Biochemist: The target is an acylphosphatase from Bacteria division CPR2, and the design is a 74-residue minibinder.

Target sequence: MVKRLHLLVKGDVRGVFYRHHASKKARDLKLTGRIRNEANGDVSISVEGESDALKDFVDWAWEGSPMAEVADVDTTESEAISEFEDFQII

Starting design: QQQQQKLKKLMKRLRRLAKKFQRVLARKIARKVRRAIKKGATKKAIIELVKKVVEDAFASFLMMVEQAIDEALQ

Computed backbone of the complex, before any changes:
Amino acid sequence: MVKRLHLLVKGDVRGVFYRHHASKKARDLKLTGRIRNEANGDVSISVEGESDALKDFVDWAWEGSPMAEVADVDTTESEAISEFEDFQII
Amino acid sequence: QQQQQKLKKLMKRLRRLAKKFQRVLARKIARKVRRAIKKGATKKAIIELVKKVVEDAFASFLMMVEQAIDEALQ
């Protein structure tokens, strides 16, 4: 079943290539969406795809890129609206 | 004088990156090894896990160093 998640990632996650690794992971899982740095240091992600792939992506988000130190991942689920054609870093 | 100031800023940034690399690596190795032992992993599996953690972190660390140097030389 295709779903949509919004993730807010907190911690020491800037300057560690978090978005790059997230993009690679999302593409490996065949997920679409976008990821951005927030002004306050958080990383926000909107992602759509199969429910099982989304669960794997959330698990990855808690680990993060190799040098990331993730403190929290706040996840909100909603209906998929097929907003994205790929996974973009913005 | 500007060149000396750029060098000082770069060296400070590299020292901070090195300290972060050490801290992150120690924490990730400890966490992943502890988890693997609880799951009954073999010695061989634990060694391979540690190798991957070190390799991934070191590759990212080198990219961060390269970026710091590139920015300093602009």
């Amino acid at each position: 079943m295709v779903k949509r998640l919004h993730l807010l990632v907190k911690g020491d996650v800037r300057g560690v290539f978090y978005r790059h690794h997230a993009s690679k992971k999302a593409r490996d899982l065949k997920l679409t969406g976008r990821i951005r740095n927030e002004a306050n240091g958080d990383v926000s992600i909107s992602v759509e795809g199969e429910s099982d792939a989304l669960k794997d992506f959330v698990d990855w988000a808690w680990e993060g890129s190799p040098m990331a130190e993730v403190a929290d991942v706040d996840t909100t689920e909603s209906e998929a609206i097929s907003e994205f054609e790929d996974f973009q870093i913005i | 004088q500007q060149q000396q100031q750029k060098l000082k800023k770069l060296m400070k940034r590299l020292r901070r990156l090195a300290k972060k690399f050490q801290r992150v690596l120690a924490r990730k190795i400890a966490r992943k090894v502890r988890r693997a032992i609880k799951k009954g992993a073999t010695k061989k599996a634990i060694i391979e896990l540690v190798k991957k953690v070190v390799e991934d972190a070191f590759a990212s660390f080198l990219m961060m160093v390269e970026q710091a140097i590139d920015e300093a030389l602009q």

How does the binder sit?

Structural biologist: All structures here are modelled, so every effect on binding is a prediction rather than a measurement. The binder's first helix presents positive side chains to an acidic stretch of the target: Lys20 to Asp12 and Glu69, Arg23 and Arg27 to Glu69, and Lys28, Arg31 and Lys32 to Glu63. Its Phe21 and Val24 rest against the target's Met67. From the second helix, Asp56, Ser60, Met63 and Met64 cover target loops bearing Val16, Phe17, Pro66 and Met67. This design is the first template, and any design predicted to do better takes over that role.

Biochemist: Does K28M weaken or strengthen the binder's grip?

Structural biologist: It is predicted to weaken it. Lys28 forms a salt bridge with the target's Glu63 and hydrogen bonds to the backbone of Ser65 and Pro66. Methionine has no charged tip and only grazes Glu63. New contacts from the binder's Lys20 and Phe61 to Met67 apparently do not compensate.

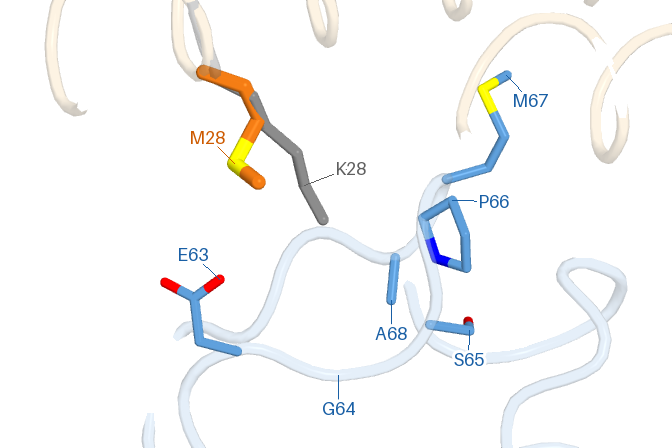
K28M near target residues Glu63, Ser65 and Pro66, with the old side chain gray, the new one orange and the target's residues blue. Here and below, any dashes link polar atoms that lie close in one sampled model; some don't hold up in repeat predictions, and the text doesn't count them.

Biochemist: Would M64F, in the second helix, be a gain or a loss?

Structural biologist: A large predicted loss. The binder's Met64 nestles against the target's Val16, Phe17 and Met67. With phenylalanine, the complex cannot be modelled reliably. A rigid ring may not fit where a flexible chain does.

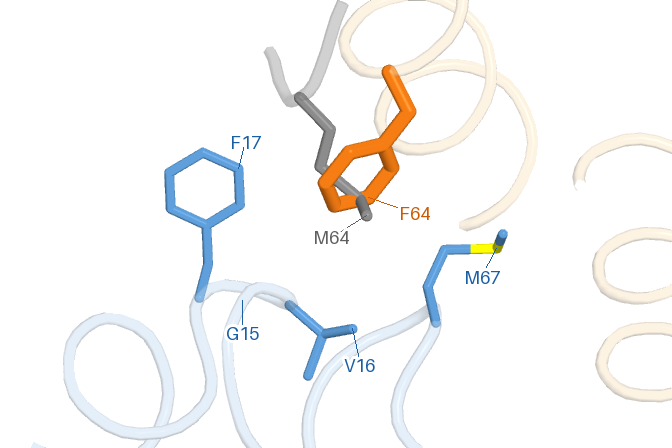
M64F beside the target's Val16, Phe17 and Met67.

Biochemist: True or false: D56E would cost some binding.

Structural biologist: False; predicted binding is retained. Glutamate lies against the target's Pro66 just as aspartate does, keeping the charge and adding length without finding a new partner.

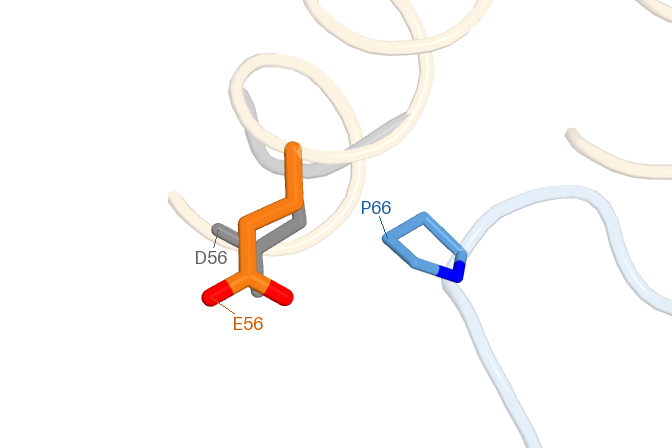
D56E beside the target's Pro66.

Biochemist: Does M64V make this a weaker binder?

Structural biologist: Yes, it is predicted to be weaker, and again the binder's placement is uncertain. Valine is hydrophobic but short and branched. Taken with phenylalanine, this suggests that the patch formed by the target's Val16, Phe17 and Met67 needs methionine's reach and flexibility.

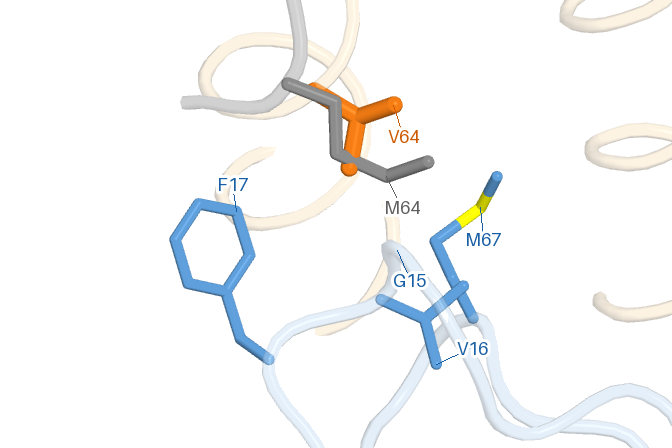
M64V with the target's Val16, Phe17 and Met67.

Biochemist: Does K28T loosen or tighten the grip?

Structural biologist: Neither; the predicted grip is essentially unchanged. Threonine gives up lysine's salt bridge and backbone bonds and makes no lasting contact. Elsewhere, the binder's Lys20 gains a hydrogen bond to the Met67 backbone, while Ser60 leaves Pro66. The contacts don't explain why threonine is tolerated when methionine is not.

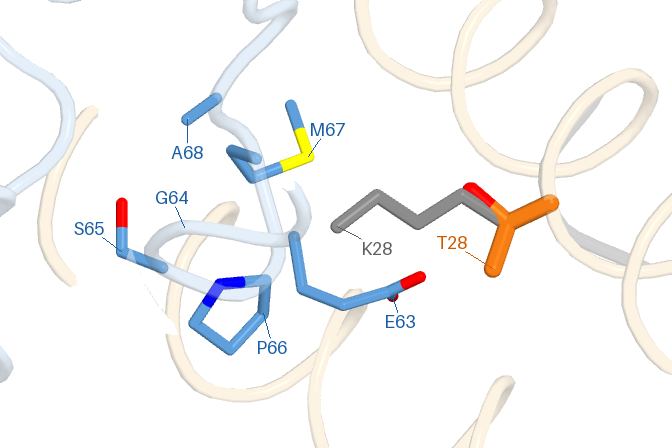
K28T near the target's Glu63, Ser65 and Pro66.

Biochemist: Would K28E be a gain or a loss?

Structural biologist: A predicted loss. Lysine's bonds go, and a negative charge now sits close to the target's Glu63, probably repelling it. The binder's Lys20 gains the same backbone bond, but that does not rescue the design.

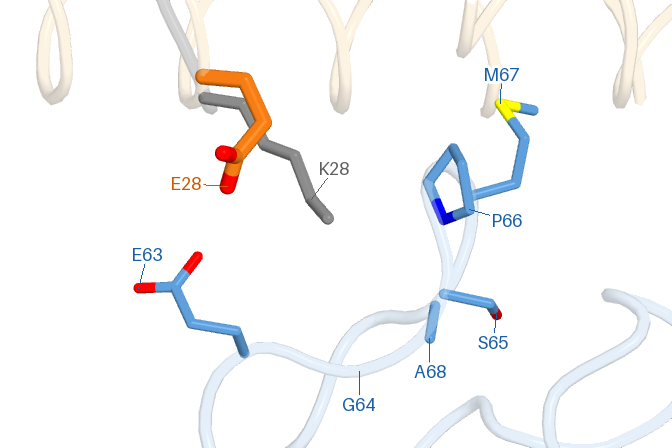
K28E near the target's Glu63, Ser65 and Pro66.

Biochemist: True or false: M63P would give up some binding.

Structural biologist: True, binding is predicted to drop. Proline still touches the target's Phe17, as the binder's Met63 does, so the contacts alone don't account for it. Proline lacks a backbone amide hydrogen and may distort the second helix right beside Met64.

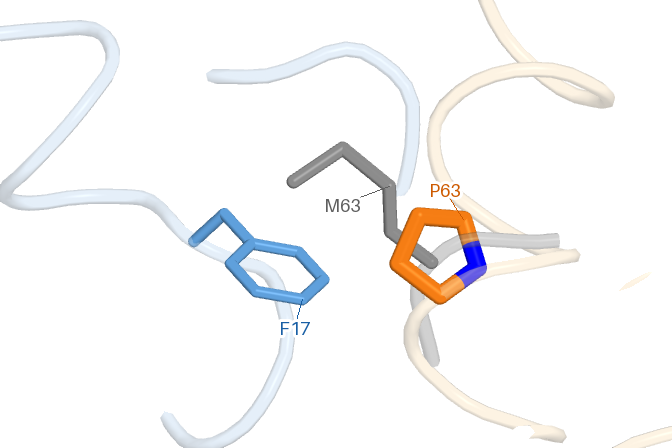
M63P beside the target's Phe17.

Biochemist: Does A57I make the binder weaker?

Structural biologist: No, much stronger in the predictions. Alanine only brushes the target's Pro66 and Met67, whereas isoleucine sits firmly against the proline ring. The binder's Ser60 also reaches Met67, and Lys20 and Lys28 gain hydrogen bonds to the backbone of Met67 and Ala68, respectively. The larger hydrophobic side chain seems to fill a gap and settle both helices against the loop. This design becomes the template.

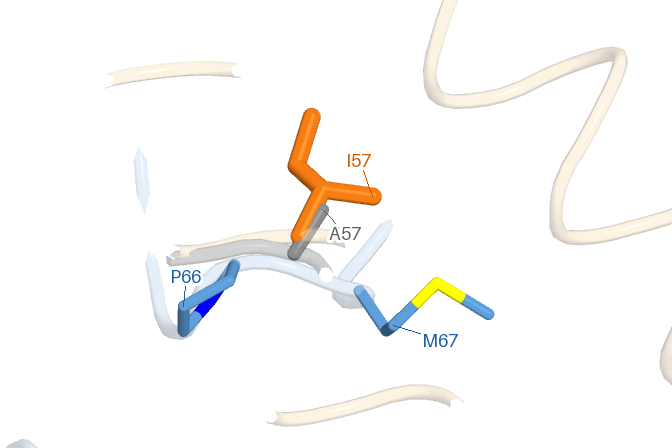
A57I beside the target's Pro66 and Met67.

Biochemist: On that template, does I57M weaken or strengthen the grip?

Structural biologist: It weakens the predicted grip. Methionine still meets the target's Pro66, but the binder's Lys28 loses its bonds to the backbone of Glu63 and Ala68, and Ser60 slips off Met67. Isoleucine's stiffer, branched shape may brace this region better than either a flexible methionine or a small alanine.

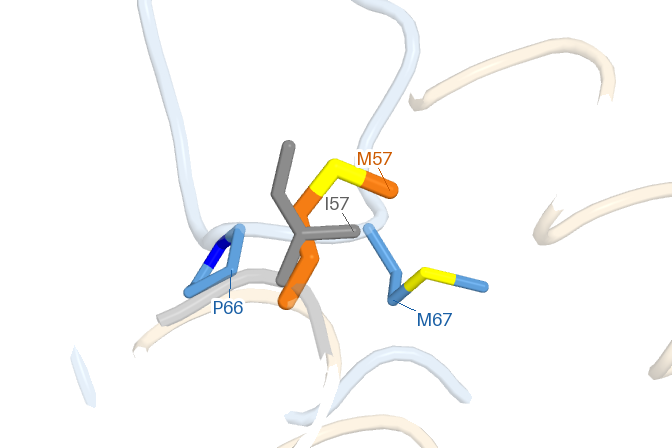
I57M beside the target's Pro66 and Met67.

Biochemist: Is D56A a gain or a loss?

Structural biologist: Neither one, by prediction. Alanine keeps the contact with the target's Pro66, though the binder's Ser60 loses touch with Met67. Since aspartate, glutamate and alanine all serve, the contact probably depends little on charge or length.

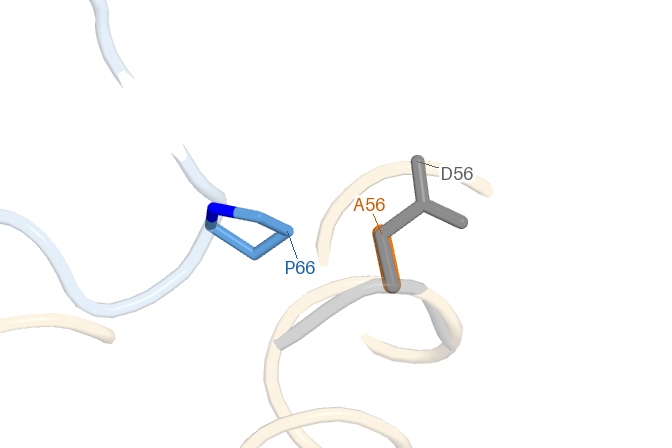
D56A next to the target's Pro66.

Biochemist: True or false: K20H would cost some binding.

Structural biologist: True, a loss is predicted. Histidine still leans on the target's Met67 and bonds to its backbone, but lysine's salt bridges to Asp12 and Glu69 disappear, as does Ser60's contact with Met67. A shorter, mostly neutral side chain seems a poor match for those acids.

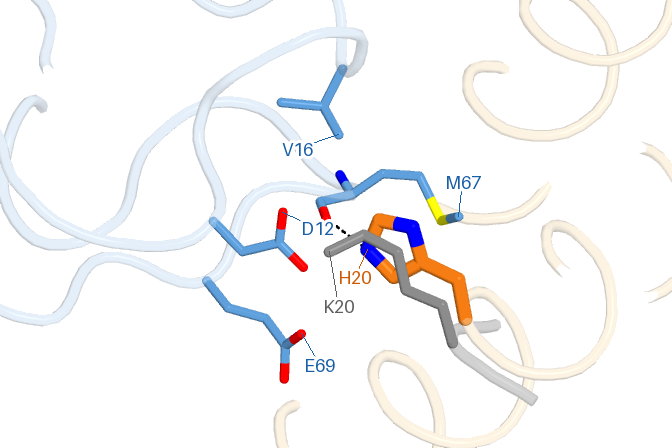
K20H among the target's Asp12, Met67 and Glu69.

Biochemist: Does K32H make this a weaker binder?

Structural biologist: No, it is predicted to be stronger. Lysine's salt bridge to the target's Glu63 becomes a hydrogen bond from histidine. With the binder's Lys28 and Arg31 already pairing with that glutamate, a neutral donor might relieve crowding of positive charge, though the contacts don't settle the cause. The template now carries A57I and K32H.

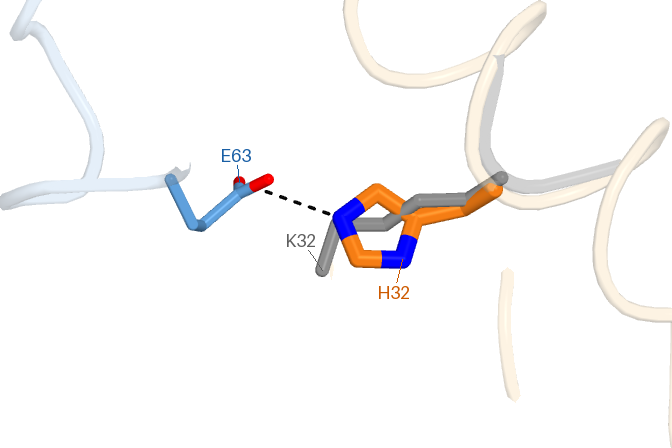
K32H beside the target's Glu63.

Biochemist: Does S60E strengthen or weaken the grip?

Structural biologist: It is predicted to weaken it. Serine rests against the target's Pro66 and Met67. Glutamate keeps those contacts, reaches Phe17, and hydrogen bonds to the target's His21 and the Met67 backbone. Burying a charge among largely hydrophobic residues may cost more than the new bonds return.

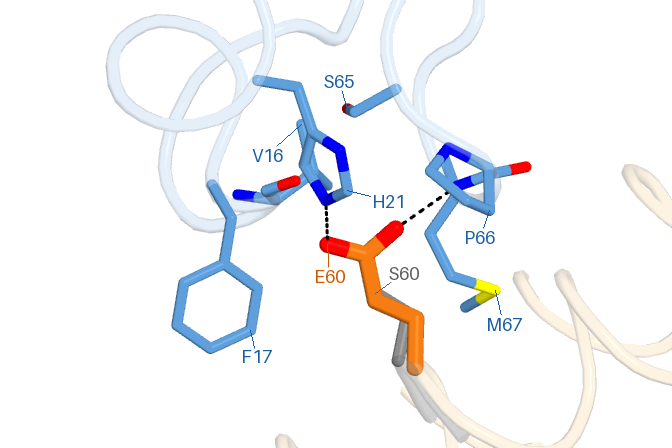
S60E among the target's Phe17, His21, Pro66 and Met67.

Biochemist: Would L49E be a gain or a loss?

Structural biologist: Neither, in the predictions. This position on the second helix lies away from the interface, and neither leucine nor glutamate engages the target.

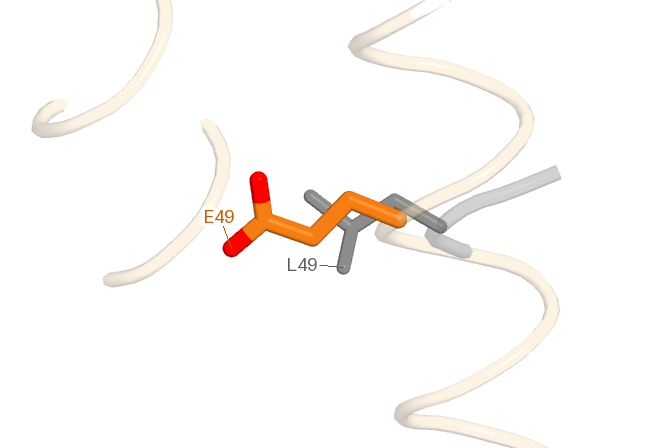
L49E, with no target residue close enough to be drawn.

Biochemist: True or false: V54A would sacrifice some binding.

Structural biologist: False; binding is expected to hold. Valine makes no persistent contact with the target and neither does alanine, so shortening this side chain takes nothing from the interface.

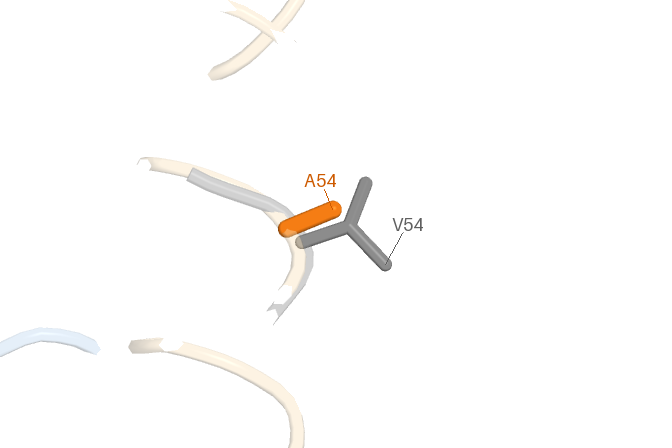
V54A, with no target residue near enough to show.

Biochemist: Does R35S leave the binder weaker?

Structural biologist: No, predicted binding is about the same. Arg35, on the first helix, only skims the target's Glu63. Serine is out of reach, but there is little to lose.

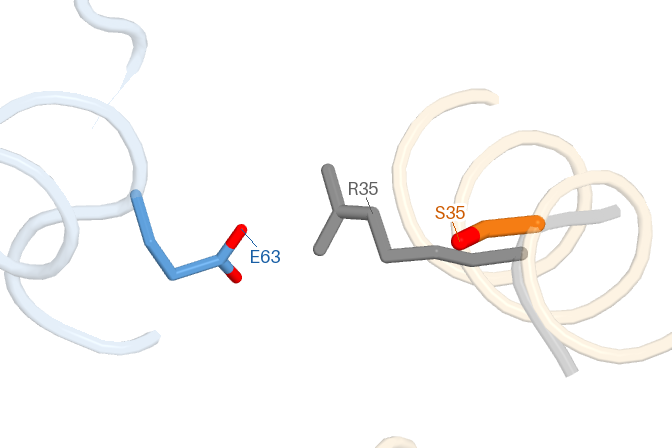
R35S near the target's Glu63.

Biochemist: Does R23K weaken or strengthen the grip?

Structural biologist: It weakens it in the models. Arginine forms a salt bridge with the target's Glu69, while lysine makes only glancing contact. The charge is the same, so arginine's longer reach and broad guanidinium group probably matter.

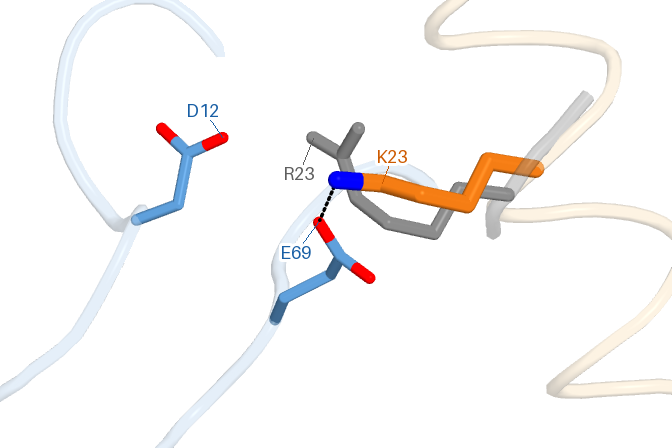
R23K near the target's Asp12 and Glu69.

Biochemist: Is K20V a gain or a loss?

Structural biologist: A predicted loss. Valine stays against the target's Met67 but forms neither the backbone hydrogen bond nor the salt bridges to Asp12 and Glu69. Histidine also lacks those bridges, which points to lysine's charged tip as the valuable part.

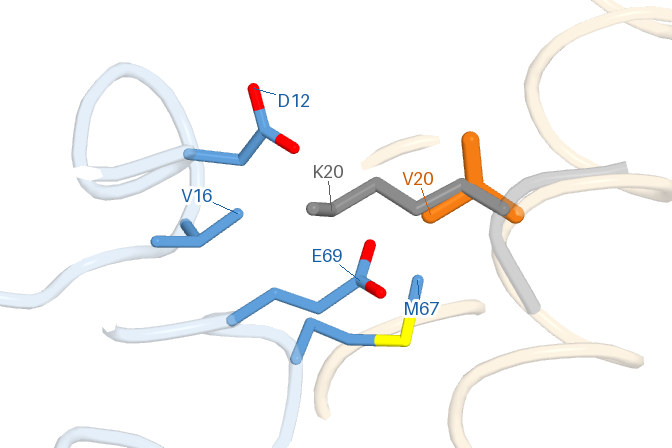
K20V among the target's Asp12, Met67 and Glu69.

Biochemist: True or false: R31N would cost some binding.

Structural biologist: False; the prediction is essentially unchanged. Arginine's salt bridge to the target's Glu63 goes, and asparagine puts nothing in its place. The bridge may be dispensable because the binder's Lys28 and His32 also engage that glutamate.

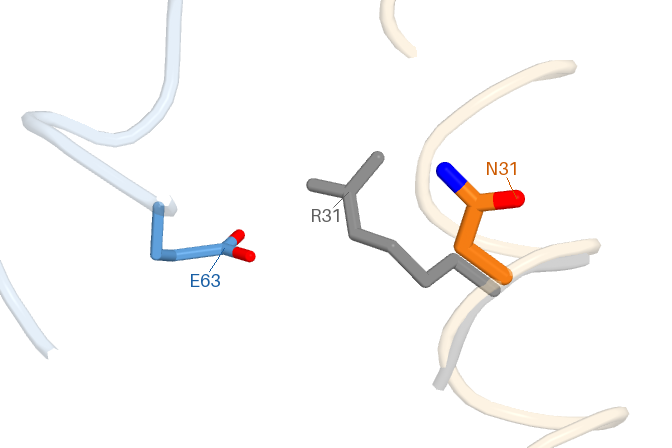
R31N near the target's Glu63.

Biochemist: Which design is best overall?

Structural biologist: The template carrying A57I and K32H. It is predicted to bind far better than the starting design, and its interface is modelled with confidence. A57I brings the larger step.

Final design: QQQQQKLKKLMKRLRRLAKKFQRVLARKIARHVRRAIKKGATKKAIIELVKKVVEDIFASFLMMVEQAIDEALQ

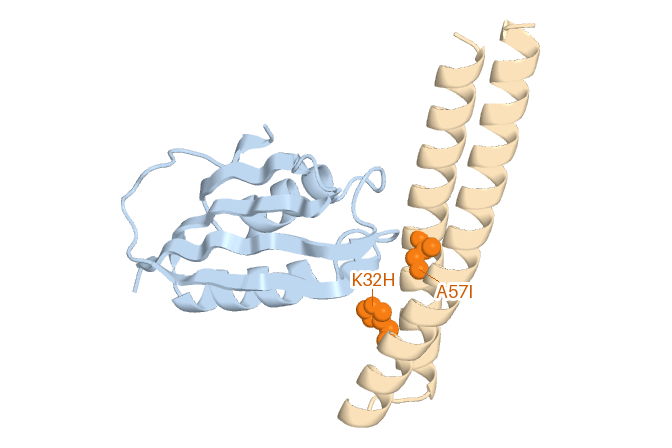
The whole final complex, with the target pale blue, the binder pale orange and the side chains that differ from the start as orange spheres.

Biochemist: So what does this target want from a binder?

Structural biologist: The predictions favor a close hydrophobic fit over its loops, flanked by well-placed partners for its acids. On the binder's second helix, that means branched isoleucine at 57 against the target's Pro66, flexible methionine at 64 against Val16, Phe17 and Met67, and small, uncharged serine at 60. The binder's Phe21, Val24 and Phe61 also cover Met67, and Arg27 pairs with Glu69, though their importance is untested.

On the first helix, the predictions favor lysine at 20 for the target's Asp12 and Glu69, and arginine at 23 for Glu69. Around Glu63, charge seems less essential: histidine is preferred at binder position 32, Arg31 is dispensable, and Lys28 stays, although threonine matches it in the starting design. Binder positions 35, 49, 54 and 56 tolerate the replacements tried.

The predictions disfavor phenylalanine or valine at binder position 64, proline at 63, glutamate at 28 or 60, methionine at 28 or 57, lysine at 23, and losing the positive charge at 20.